Side-chain replacements in a minibinder against an Erwinia pesticin-domain protein

The target is a pesticin C-terminal domain-containing protein from Erwinia, or possibly one domain of it. The site is a mostly helical surface that mixes nonpolar, polar and charged side chains.

Target sequence: MLEPKEGLLTFRAEGNNFRGSRYYSRKIHWPGNSPACGKNASGVTIGRGFDLGGRSEKEALSYLILAGIPTEKAIKISAGSKLTHCRADEFVKVNKDSIGEITESQQLRLFENVYRNYLYDAIRFYNKYKNSGSESWNKLDKKVKDVFVDMKYQGVLSKNMVKFFEKNNRFDVIYLIENDKYLMSYESSRGRLGYLKDKS

Starting minibinder, 70 residues: SEAEELRETKKNMQDAIKADGPLETAVRIIGRKILEKLAEDKEFQEFIKKNGKTLEELNEAIEKARKREQ

At the start, binder residues N12, M13, A16, I29 and I30 gather around target L66. Binder E8 pairs with target R109, while binder R68 and E69 rest against target Y120. All structures and binding effects here are computed predictions, not laboratory measurements. Each step makes one replacement in the parent, the best design so far.

Q: If G21N is adopted, is it worth keeping for binding?

A: No, predicted binding declines sharply. Binder G21 sits in a loop and only grazes target S62; with asparagine there, the binder has no reliable placement. One possibility is that the polar amide gives up water near the target without finding a hydrogen-bond partner. The parent stays.

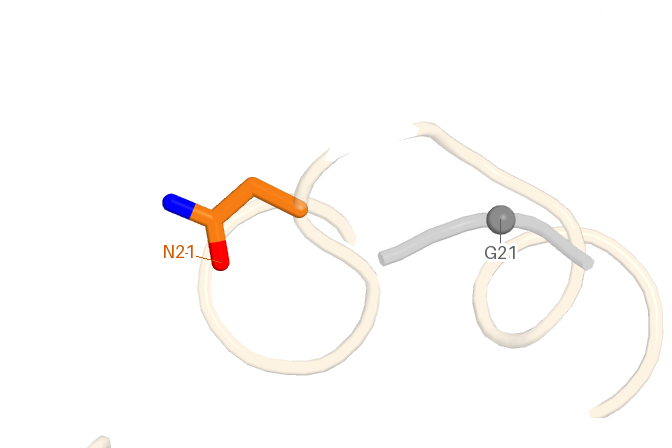
G21N, with no target residue near enough to draw; close-ups show the old side chain in gray, the new one in orange and target residues in blue. Dashes in these pictures mark polar contacts in a single prediction; the text goes by what most predictions agree on, which may be fewer bonds.

Q: With N12T, does the binder's predicted hold on the target change?

A: Yes, it becomes far weaker, so N12 stays. In the binder's first helix, N12 lies against target L66, whereas the threonine variant has no dependable docking position. Threonine branches close to the backbone and may suit both the helix and this contact poorly.

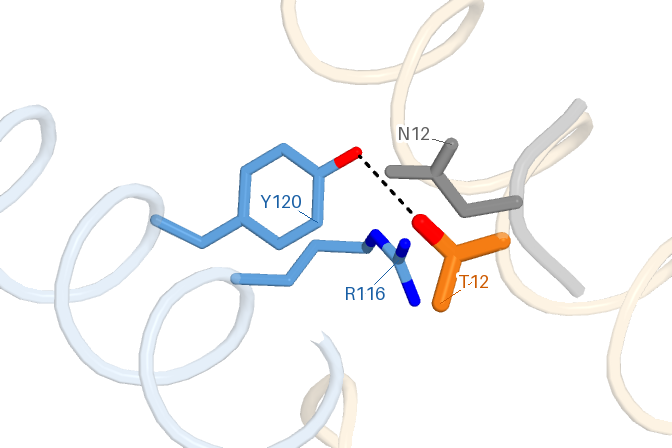
N12T, shown with target R116 and Y120.

Q: What is the net effect on binding when the parent receives G31E?

A: A large predicted loss, and G31 is retained. This binder loop glycine makes only glancing contact with target R116. Glutamate could in principle pair with that arginine, but no convincing complex emerges. The loop may need glycine's small size or backbone freedom.

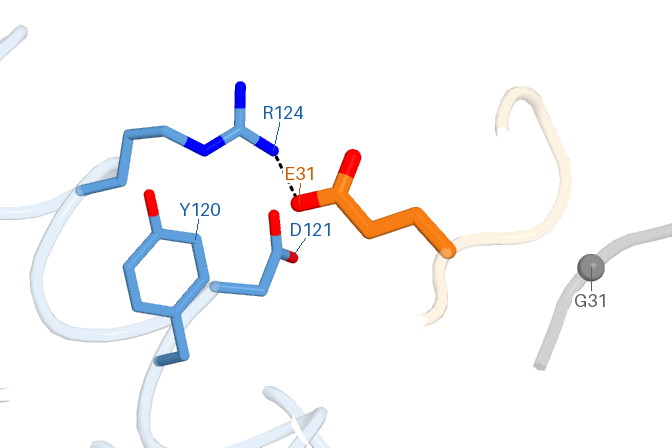
G31E, shown with target Y120, D121 and R124.

Q: What does N12V do to the interaction with the target?

A: It greatly loosens the modelled interaction and is dropped. The parent's contact between binder N12 and target L66 gives way to an uncertain placement. A nonpolar side chain beside leucine is apparently not enough, and valine shares threonine's branching.

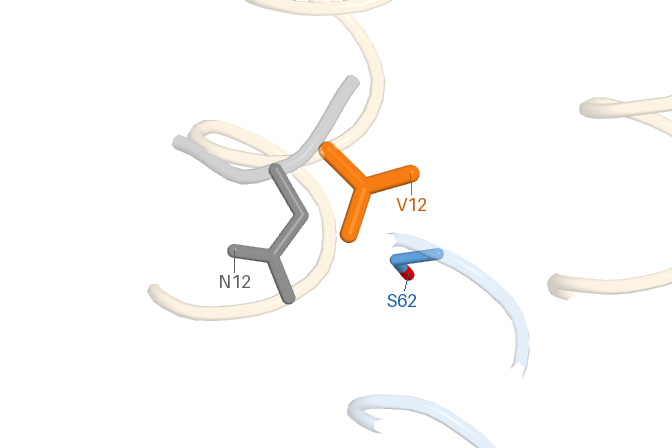
N12V, shown with target S62.

Q: Is E69N an upgrade, a downgrade or a lateral move?

A: Essentially a lateral move in predicted binding, so the parent stays. In the binder's fifth helix, both residues lean on target Y120. Asparagine adds a hydrogen bond to target R124, while binder R68 gains a salt bridge to target D121 and a backbone hydrogen bond to R124. These extra polar contacts may only repay the cost of displacing water.

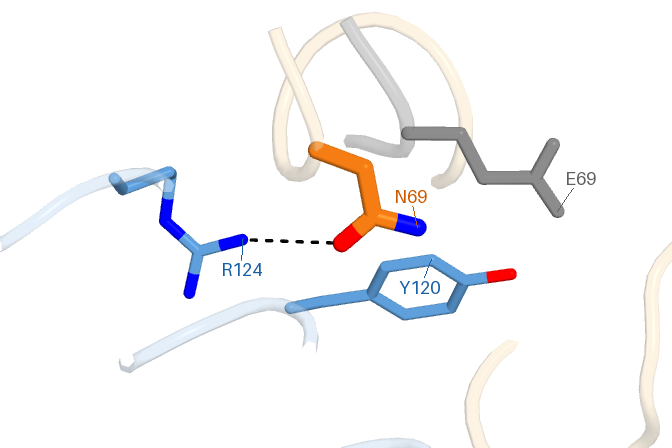
E69N, shown with target Y120 and R124.

Q: Would N12Y be worth keeping for binding purposes?

A: No, computed binding falls steeply. Asparagine fits against target L66, but with tyrosine the binder cannot be placed with confidence, perhaps because the ring is too bulky. Alongside threonine and valine, this suggests a preference for asparagine's compact amide.

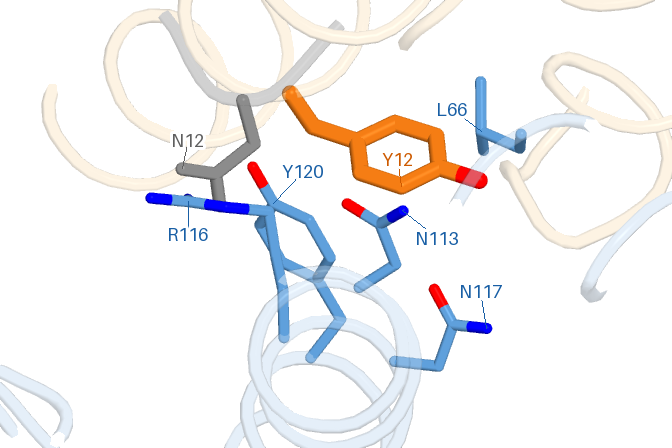
N12Y, shown with target L66, N113, R116, N117 and Y120.

Q: With I30G, does the binder become more or less sticky toward the target?

A: Far less sticky, by prediction, and the parent is unchanged. Binder I30, at the end of the second helix, touches target L66; the glycine variant has no trustworthy docked structure. Glycine removes the side chain and frees the backbone, so lost packing or a frayed helix could be responsible.

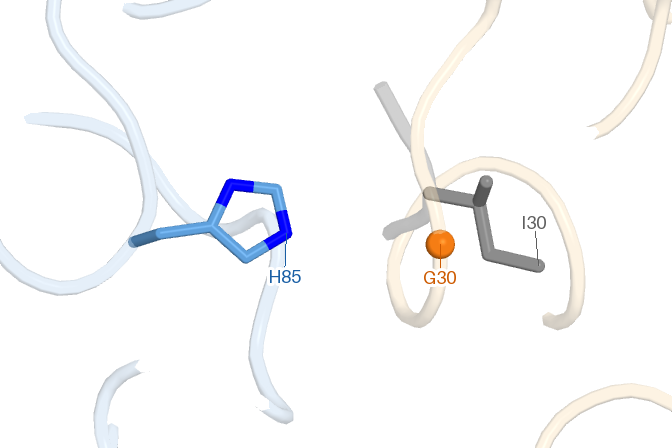
I30G, shown with target H85.

Q: What is the net effect on binding of altering the parent with E8I?

A: A predicted gain, and this variant becomes the parent. In the first helix, binder E8 forms a salt bridge with target R109, whereas I8 packs against that arginine. Binder E5 takes over the salt bridge, and binder N12 gains a hydrogen bond to the backbone of target L66. Arginine has a hydrocarbon stem and a charged tip, and the new arrangement plausibly serves both.

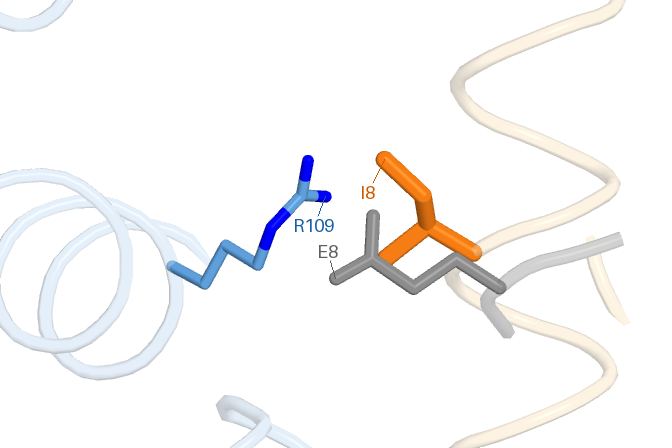
E8I, shown with target R109.

Q: What does G21I do to the interaction?

A: It greatly tightens the predicted interaction, making E8I/G21I the parent. Where the loop glycine scarcely reaches target S62, isoleucine rests against target S62 and I65. Elsewhere, binder A26 gains contact with target L66, while binder M13 and A16 lose target L66 and I65, respectively. The likely benefit is nonpolar packing that neither glycine nor asparagine supplies.

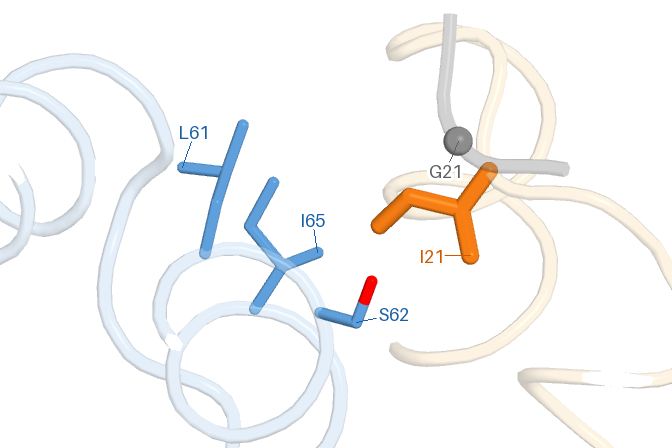
G21I, shown with target L61, S62 and I65.

Q: How should I48L be rated against the parent?

A: As a lateral move in predicted binding, and it is not carried forward. Position 48 lies in the binder's fourth helix, where neither residue keeps a lasting contact with the target. Exchanging similar side chains away from the interface probably disturbs little.

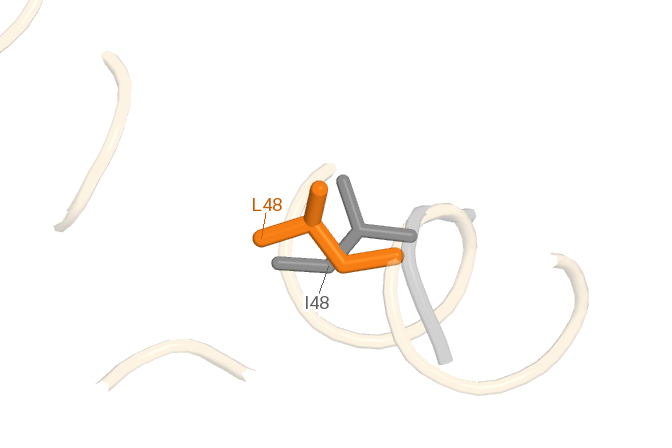
I48L, with no target residue near enough to draw.

Q: If I30A is adopted, is it worth keeping?

A: Yes, predicted binding improves, and E8I/G21I/I30A becomes the parent. Before the replacement, binder I30 contacts target L66 and makes a backbone hydrogen bond to target R116; alanine only brushes target L66, N113 and R116. Binder M13 regains target L66, while binder I21 loses target I65. Alanine may let its neighbours settle while supporting the helix better than glycine does.

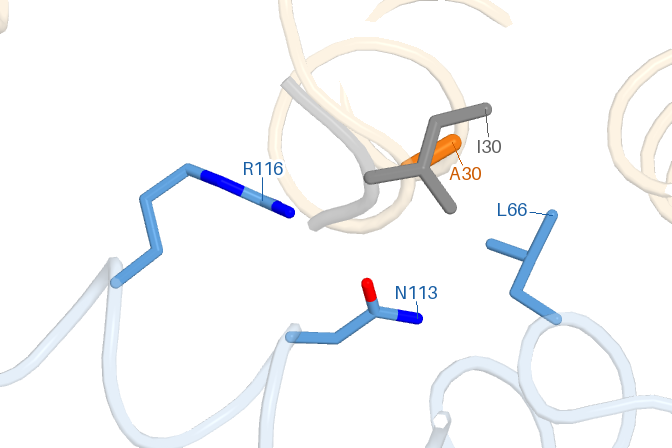
I30A, shown with target L66, N113 and R116.

Q: With I29F, does the binder grip the target any differently?

A: Yes, its expected grip is far weaker, so I29 stays. This second-helix isoleucine nestles among target S62, Y63, L66 and N113, with a backbone hydrogen bond to target R116. Phenylalanine leaves no credible bound arrangement, probably because its rigid ring cannot fit the same space.

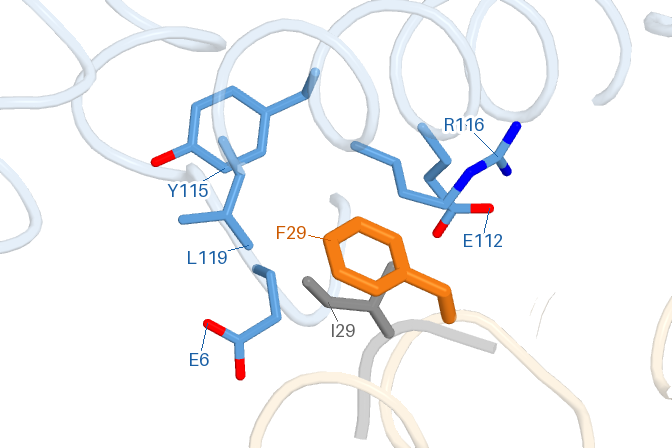
I29F, shown with target E6, E112, Y115, R116 and L119.

Q: What is the net effect of I21S on binding?

A: A large computed loss, leaving the parent as it is. Binder I21 now lies against target L61 and S62, and with serine in the loop the docking becomes uncertain. A small hydroxyl side chain presumably cannot replace that nonpolar surface.

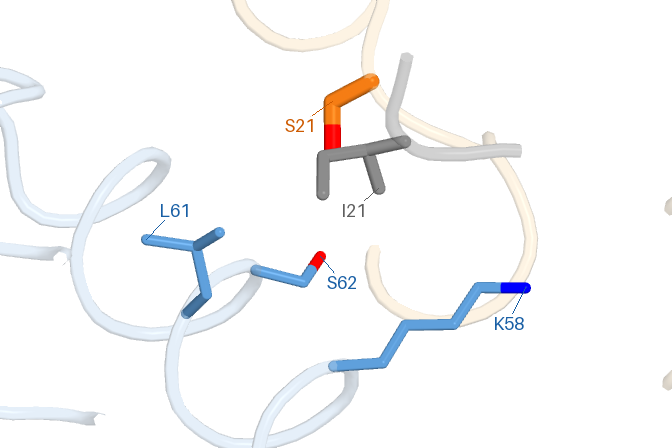
I21S, shown with target K58, L61 and S62.

Q: What does I21Q do to the interaction with the target?

A: It loosens the predicted interaction severely, and I21 is retained. Isoleucine's packing against target L61 and S62 again gives way to an unreliable placement. Glutamine is longer than serine or asparagine yet also fares badly, which suggests that polarity is the shared difficulty.

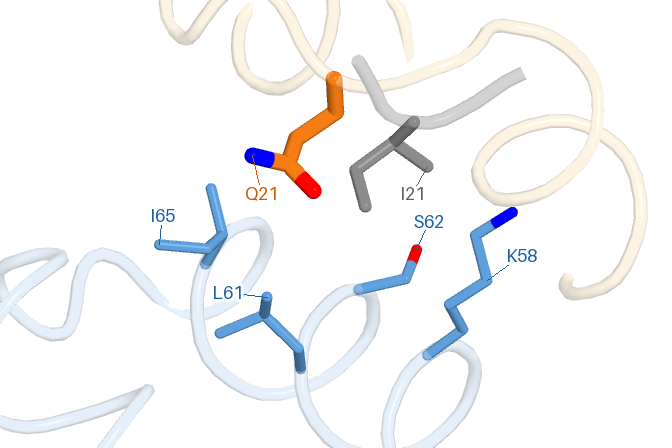
I21Q, shown with target K58, L61, S62 and I65.

Q: Should A30F count as a move up, down or sideways from the parent?

A: A major downgrade in predicted binding, so A30 stays. Where alanine makes only light contact, phenylalanine presses on target L66 and N113 and has a backbone hydrogen bond to target R116. Binder I21 regains target I65, but binder M13 loses target L66 and binder R68 loses its backbone hydrogen bond to target R124. The ring may wedge the partners out of their preferred fit, though the contacts alone do not explain so large a loss.

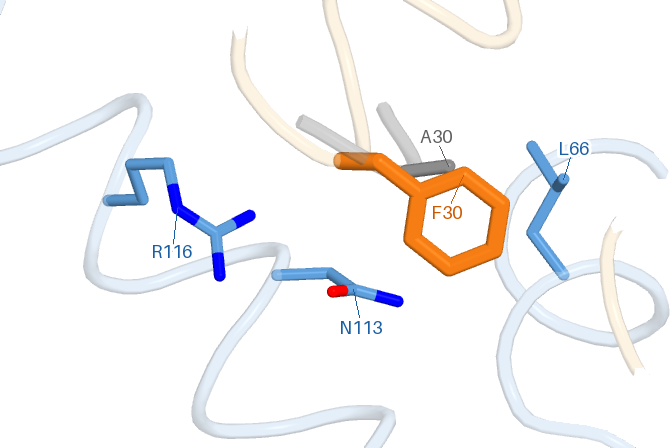
A30F, shown with target L66, N113 and R116.

The best design overall is E8I/G21I/I30A. It is predicted to bind far better than the start, and its interface is modelled with confidence.

Final sequence: SEAEELRITKKNMQDAIKADIPLETAVRIAGRKILEKLAEDKEFQEFIKKNGKTLEELNEAIEKARKREQ

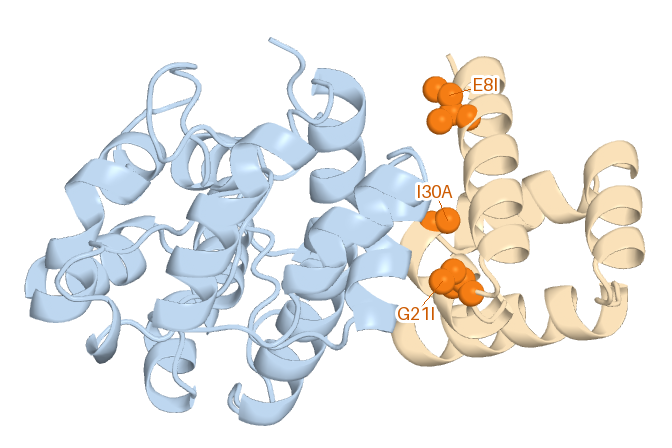
The whole final complex, with the target in pale blue, the binder in pale orange and the side chains that differ from the start as orange spheres.

The predictions favor a binder that surrounds target L66, here with N12, M13, A16, A26 and I29. Among the residues tried, they prefer asparagine at binder position 12, isoleucine at 29 and glycine at 31. Position 21 does best with nonpolar isoleucine against target L61 and S62, and position 30 with small, helix-friendly alanine. Target R109 is best served by packing from binder I8 together with a salt bridge from binder E5.

The predictions disfavor polar side chains at binder position 21, aromatic rings at 12, 29 and 30, threonine or valine at 12, glycine at 30 and glutamate at 31. They are largely indifferent to isoleucine versus leucine at 48, and to glutamate versus asparagine at 69, where the binder's last helix meets target Y120.